The target is a Bacteroidales protein containing a beta-lactamase-inhibitor-like, PepSY-like domain. Its binding site spreads over strands, loops and short helical stretches, mixing exposed hydrophobic side chains with polar and charged groups. The binder is a helical minibinder of 92 residues. All structures and outcomes described here come from model predictions, not from experiments.

Target sequence: MKKVVLMVLACSLAAGCATTPKSKYKSVNENEVPEKYTKDFHKRRADIEQVSWQMVDSNCYIASFKSNDNLVNMKFKNTAVETSWNVPMEYTPSNIVDYIKANYDGFKIEEVNIVEIRNKKTYRVDLAKKKETKLLEFDLMGEFIREVEL

Starting binder sequence: EPVELTPEEQKLYDEFMEYYKDENGDFDGEKFLDDFEKGGIDGLPEKFRELVTKEAFFNALFDYAFDNDLKLSDFFIIIALVANEVERRRRQ

In silico complex, binder last:
Amino acid sequence: MKKVVLMVLACSLAAGCATTPKSKYKSVNENEVPEKYTKDFHKRRADIEQVSWQMVDSNCYIASFKSNDNLVNMKFKNTAVETSWNVPMEYTPSNIVDYIKANYDGFKIEEVNIVEIRNKKTYRVDLAKKKETKLLEFDLMGEFIREVEL
Amino acid sequence: EPVELTPEEQKLYDEFMEYYKDENGDFDGEKFLDDFEKGGIDGLPEKFRELVTKEAFFNALFDYAFDNDLKLSDFFIIIALVANEVERRRRQ
Repeated sequence: MKKVVLMVLACSLAAGCATTPKSKYKSVNENEVPEKYTKDFHKRRADIEQVSWQMVDSNCYIASFKSNDNLVNMKFKNTAVETSWNVPMEYTPSNIVDYIKANYDGFKIEEVNIVEIRNKKTYRVDLAKKKETKLLEFDLMGEFIREVEL
Repeated sequence: EPVELTPEEQKLYDEFMEYYKDENGDFDGEKFLDDFEKGGIDGLPEKFRELVTKEAFFNALFDYAFDNDLKLSDFFIIIALVANEVERRRRQ
């Protein structure tokens, strides 16, 4: 781990400062979250005592927590639950970074996550340029899949 | 479409996990990375070299890490290193 971490860090030092994800949405107290979502979360993760909530909109809420140093997000919308794991920039495949530099001039990478939808995991990469945002999807080998419609 | 190991790939995956198992029965990421340092994918035992280039392998490895509540940063490193090596070989 130590020598590999140094190698990966050296390769990604120029990539910048995506070491601390920023909150994109309004933080809310758990008592402000629809009970159907808080009950579902605690049923799925009874082991988690410390959770933060964010409101995306009136029907979509995100639970954020740490589990064994992993930053995990669970997005609740109606009956759908999407799990994601924040990936520090230094651990992001270089072909993803290179693709964005080549095809999305002027956009900055704001956040990289692995997301699981229907047993498939992909990278989802949030980009920003001034007030414009984009969400890109890549497979686990770093190959571009699509621009996700927001 | 779901990305799953074939029955043949599942057998190789099980052998991979057994080969890279430490004394406690946990995945030995350092042993894997030590082998990888020898020559990238070519540093691995020959029978695993094609397996580790498959997306289904990484789905399975991530599921293992997540289901066992392991520190995922070690697995992010492995995924990134192998993906970078596959891309380098494709460009040659």

The binder initially presents F58 and F62 from helix 4, and L72 and F76 from helix 5, to a surface that includes the target's W85, Y91, I114, L140 and M141. The loop between these helices forms hydrogen bonds with the target's S67, N68 and N70. Each candidate is compared with the parent, the best design so far. All edits are in the binder, and target residues are identified as such.

The first candidate changes K to N at position 71 and L to R at position 72, and its predicted affinity falls sharply. In the parent, L72 rests against target N70 and W85 and forms a backbone hydrogen bond to that asparagine. R72 holds no lasting contact, although N71 in the loop moves closer to target N70. Placing a charge where leucine covered an aromatic ring is the likelier cause, but the paired edits leave this uncertain.

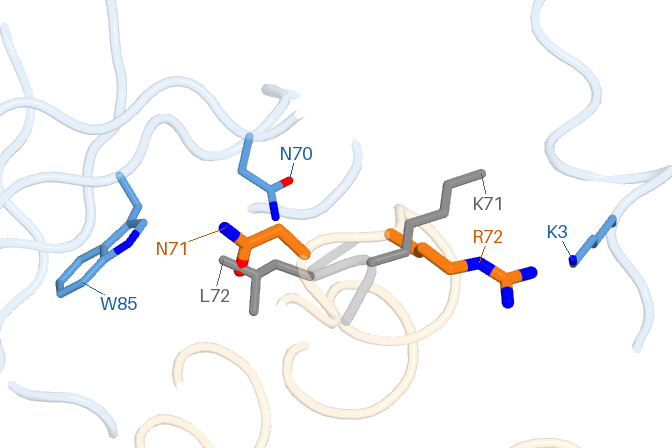
L to R at position 72 and K to N at position 71 near target K3, N70 and W85, with the old binder overlaid on the new pose, old side chains gray, new ones orange and target residues blue. Dashes in these pictures mark polar contacts in a single prediction; the text follows the consensus of the predictions, so the two can differ.

With F to W at position 76 and E to S at position 87, the binder likely ranks alongside the parent, which is retained. Both rings at position 76, in helix 5, lie against target V87, P88, Y91 and I114, so this patch appears to have room for a larger aromatic group. S87 still touches target N95 and removes a negative charge near target E143, without evident net benefit.

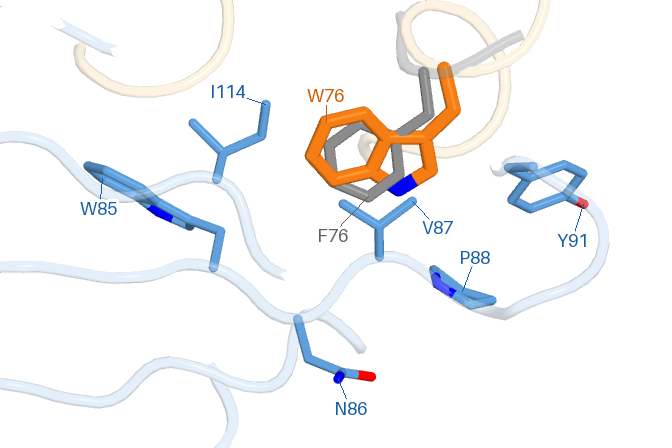
F to W at position 76, with target W85, N86, V87, P88, Y91 and I114.

When F to W at position 76 is paired with I to G at position 77, the modelled complex is about as strong as before. The tryptophan now also reaches target W85, while glycine gives up most of the isoleucine's contact with target Y91. A gain may offset a loss, or neither may matter much. The parent stays.

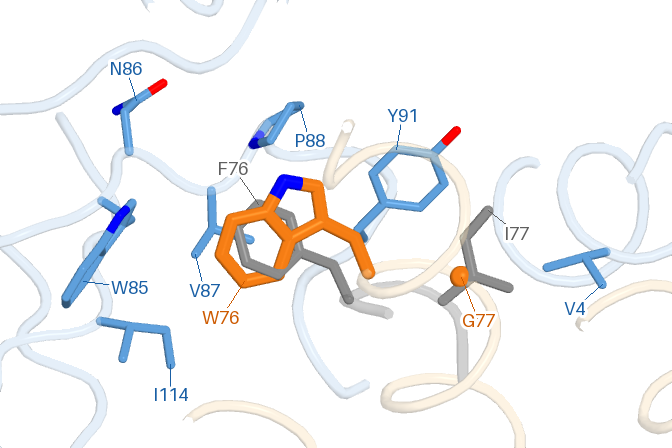
F to W at position 76 and I to G at position 77, with target V4, W85, N86, V87, P88, Y91 and I114.

With N to D at position 59 and V to A at position 86, the binder is expected to bind less tightly. N59, in helix 4, only grazes the target, whereas D59 forms a salt bridge with target K121. In helix 5, alanine loses most of the valine's contact with target M141. Either edit could be responsible. A new salt bridge need not help, since charged groups pay to shed water and the binder's D63 already pairs with this lysine.

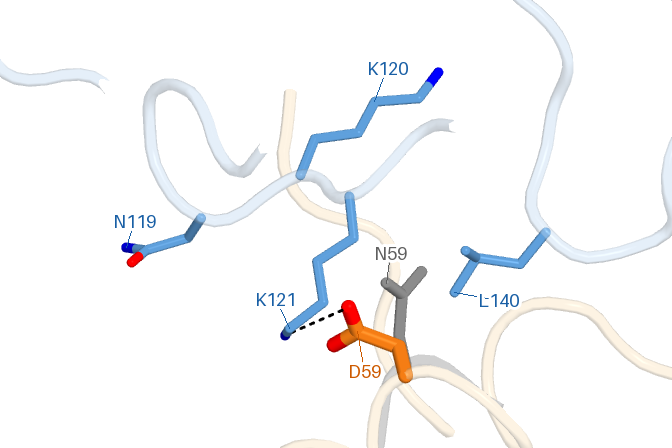
N to D at position 59, with target N119, K120, K121 and L140.

The candidate carrying only L to Q at position 72 is predicted to bind more weakly than the parent. Glutamine hydrogen-bonds to target N70 but no longer covers target W85. Together with the arginine result, this suggests that the start of helix 5 needs a hydrophobic side chain against the tryptophan.

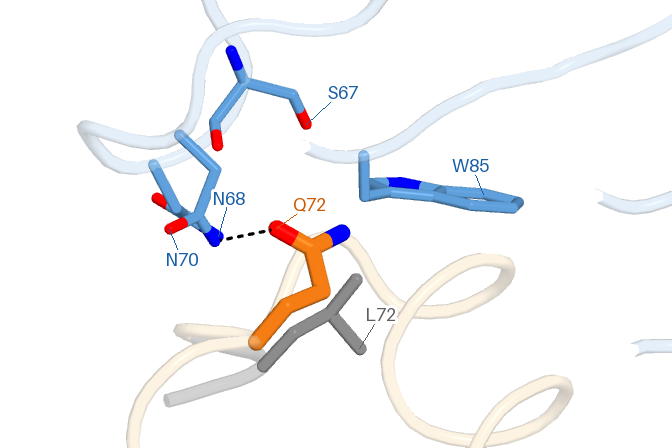
L to Q at position 72, with target S67, N68, N70 and W85.

For E to P at position 55 with F to L at position 58, computed affinity decreases. P55 leaves the like-charged target D139 behind and touches target M141, while L58 keeps the phenylalanine's partners, target L140 and M141. Proline may disturb helix 4, or the smaller leucine may cover that surface less well. The starting design remains the parent.

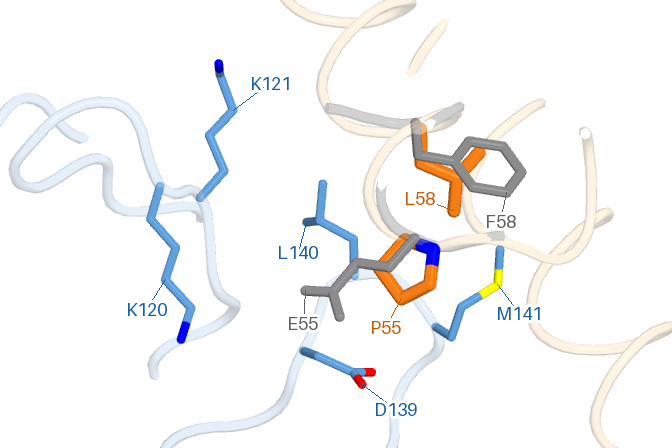
E to P at position 55 and F to L at position 58, with target K120, K121, D139, L140 and M141.

Where I to M at position 79 and N to D at position 84 are made, both in helix 5, predicted affinity climbs. I79 scarcely reaches target L140, but the longer, flexible methionine settles against it. D84 preserves the hydrogen bonds to the side chain and backbone of target S94 and adds contact with target P93. Closer packing is a plausible explanation, though neither edit is tested alone. This candidate becomes the parent.

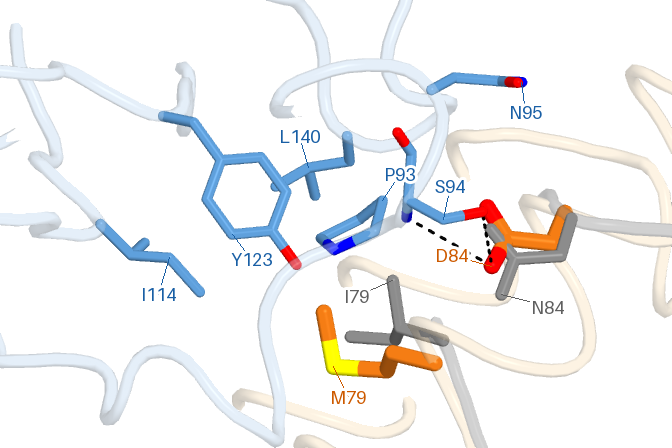
N to D at position 84 and I to M at position 79, with target P93, S94, N95, I114, Y123 and L140.

With N to S at position 59 and D to N at position 84, the binder likely ranks level with the new parent, which is kept. N59 in this parent hydrogen-bonds to target K121, and serine does the same. N84 retains both bonds to target S94. The charge at position 84 thus seems dispensable, hinting that M79 matters more to the preceding gain.

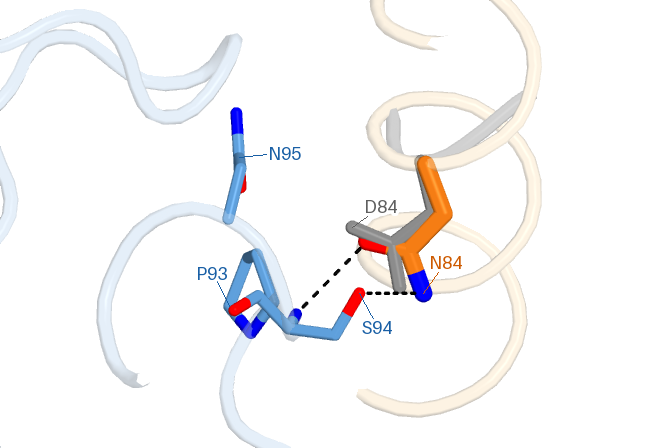
D to N at position 84, with target P93, S94 and N95.

After D to G at position 84 and V to A at position 86, the complex is predicted to hold about as well, and the parent is unchanged. Glycine gives up the hydrogen bonds to target S94, and alanine loses contact with target M141. Neither interaction appears essential. This also casts suspicion on D59 in the earlier pairing with A86, although that candidate had a different parent.

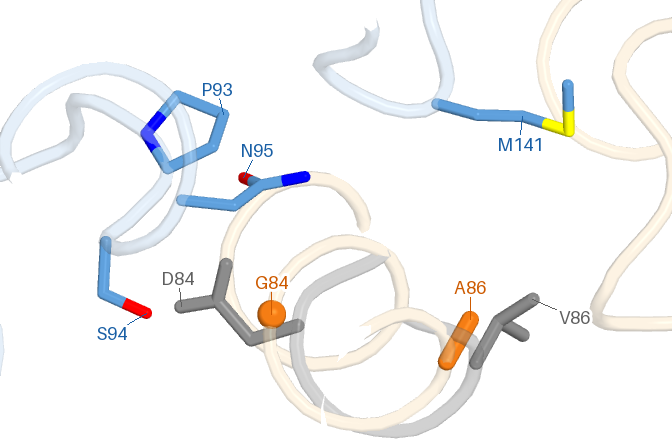
D to G at position 84 and V to A at position 86, with target P93, S94, N95 and M141.

With E to L at position 37 and D to N at position 84, the binder is expected to bind less tightly. E37, in helix 2, merely brushes target M1 and K2, and leucine finds no stable partner. N84 keeps its bonds to target S94 and was tolerated before, so L37 is the likelier cause, but the contacts do not show why.

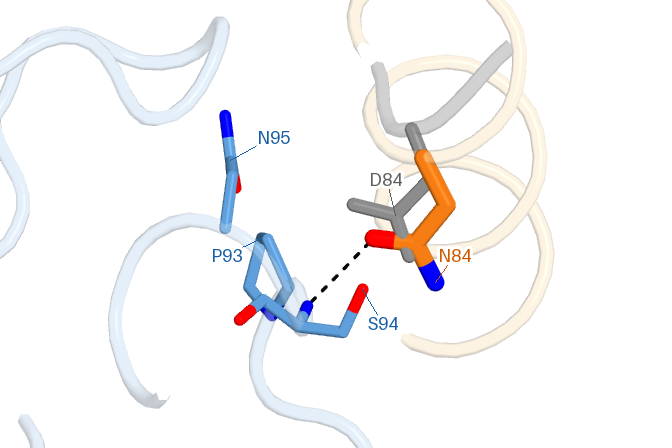
D to N at position 84, with target P93, S94 and N95.

A candidate with F to P at position 62 and L to V at position 70 is predicted to bind more weakly than the parent. P62 still touches target W85 and K121 but loses target I114, and proline fits poorly within a helix. In the loop, V70 loses the backbone hydrogen bond to target N70, while neighbouring D69 loses its bonds to target S67 and N68. Both edits may contribute.

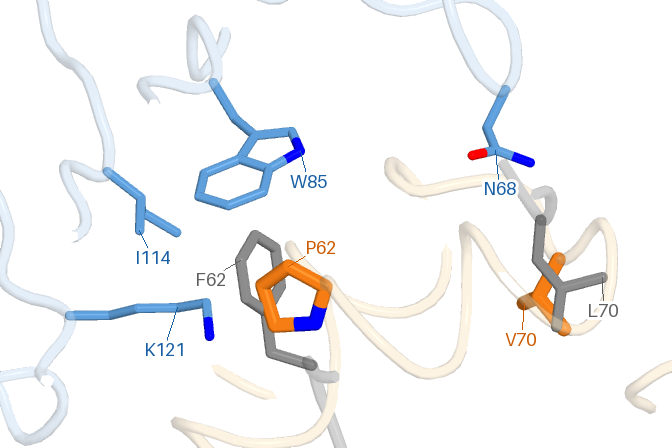
F to P at position 62 and L to V at position 70, with target N68, W85, I114 and K121.

For L to I at position 70 with V to I at position 86, computed affinity drops steeply. I86 maintains contact with target M141, but I70, like valine before it, loses the backbone bond to target N70. That bond also vanished in the candidate with S59 at no evident cost, so its loss is not a full explanation. Valine and isoleucine both branch close to the backbone and may distort the loop, though neither is tested alone.

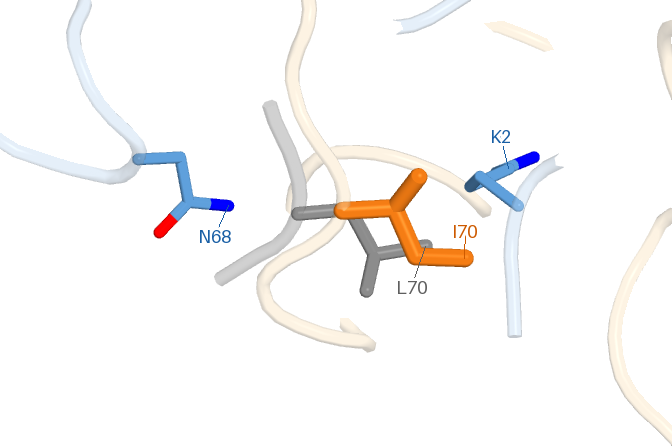
L to I at position 70, with target K2 and N68.

Where F to L at position 76 and A to S at position 83 are made, predicted affinity is preserved, and the parent stays. Leucine keeps target V87 and Y91 but no longer reaches target P88 or I114. Serine touches target M141 as alanine did. Position 76 seems to accept hydrophobic side chains of several sizes.

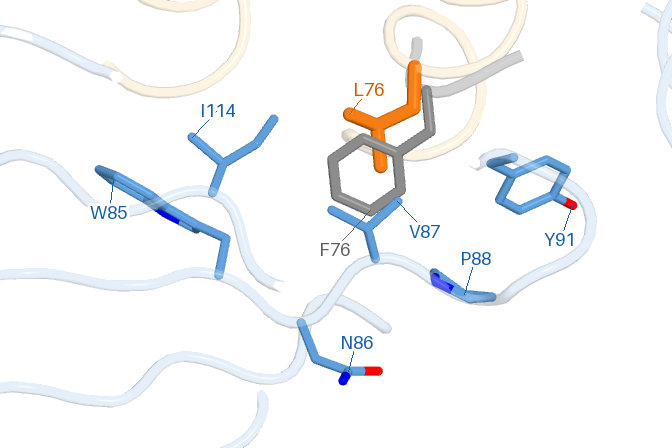
F to L at position 76, with target W85, N86, V87, P88, Y91 and I114.

With F to L at position 62 alone, the binder likely ranks above the parent. Leucine keeps target I114 and K121 while trading target W85 for target L140. Elsewhere, the binder's F66 gains contact with target K121, and D69 forms a salt bridge with target R45. A smaller side chain that, unlike proline, suits a helix may let this face settle more closely. The edit is carried forward.

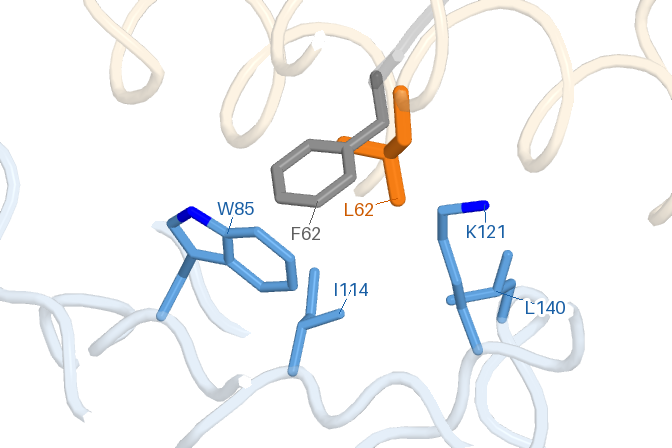
F to L at position 62, with target W85, I114, K121 and L140.

Owing to K to N at position 71 and A to N at position 83, the modelled complex strengthens. K71 hardly engages the target, whereas N71 hydrogen-bonds to the backbone of target N68. N83 keeps the contact with target M141 and adds a bond to the backbone of target L140. Both short amides appear well placed to satisfy exposed backbone groups, though their contributions cannot be separated. This becomes the parent, and its success further implicates R72 in the first candidate.

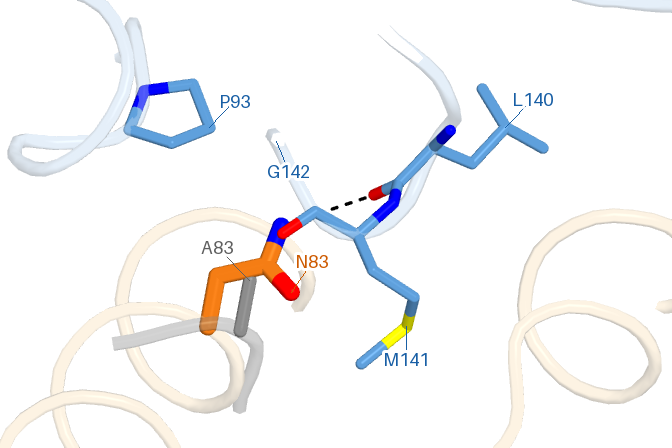
A to N at position 83, with target P93, L140, M141 and G142.

With D to E at position 34, the binder is expected to bind just as tightly. Neither side chain holds a persistent contact with the target from this spot in helix 2, and the charge is unchanged. The parent is retained.

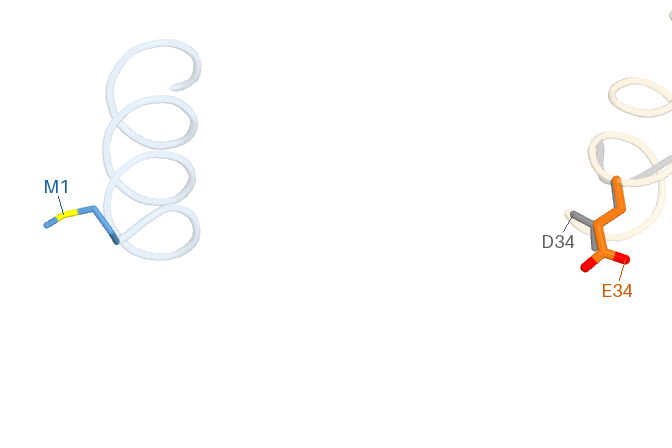
D to E at position 34, with target M1.

The best design overall carries F to L at position 62, K to N at position 71, I to M at position 79, A to N at position 83 and N to D at position 84. It is predicted to bind far better than the starting design, with a confidently modelled interface.

Final binder sequence: EPVELTPEEQKLYDEFMEYYKDENGDFDGEKFLDDFEKGGIDGLPEKFRELVTKEAFFNALLDYAFDNDLNLSDFFIIMALVNDEVERRRRQ

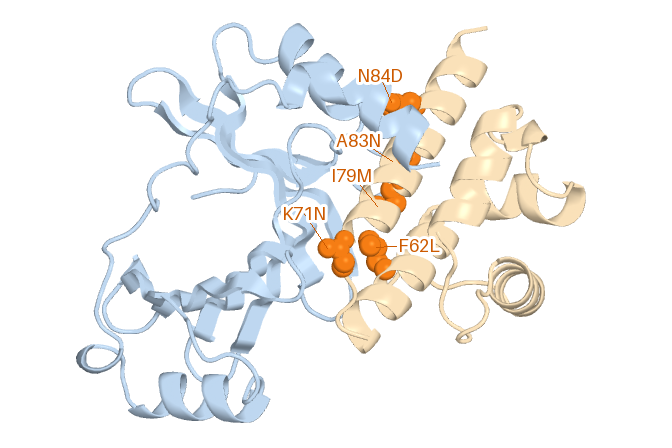
The whole final complex, with the target pale blue, the binder pale orange and side chains that differ from the start as orange spheres.

For this target, the predictions favor hydrophobic packing from helices 4 and 5, bordered by hydrogen bonds. The clearest preferences, each from a single edit, are leucine over glutamine at position 72, against target W85, and leucine over phenylalanine at position 62, against target I114 and L140. The binder's F58 and M79 also cover target L140, and position 76 accepts phenylalanine, tryptophan or leucine against target V87 and Y91. The best design keeps L70 in the loop and uses asparagine at positions 71 and 83 to reach the target's backbone, while position 84 appears permissive.

The predictions argue against polar or charged side chains at position 72. Less certainly, because the edits come in pairs, they also disfavor proline in helix 4, valine or isoleucine at position 70, aspartate at position 59 and leucine at position 37.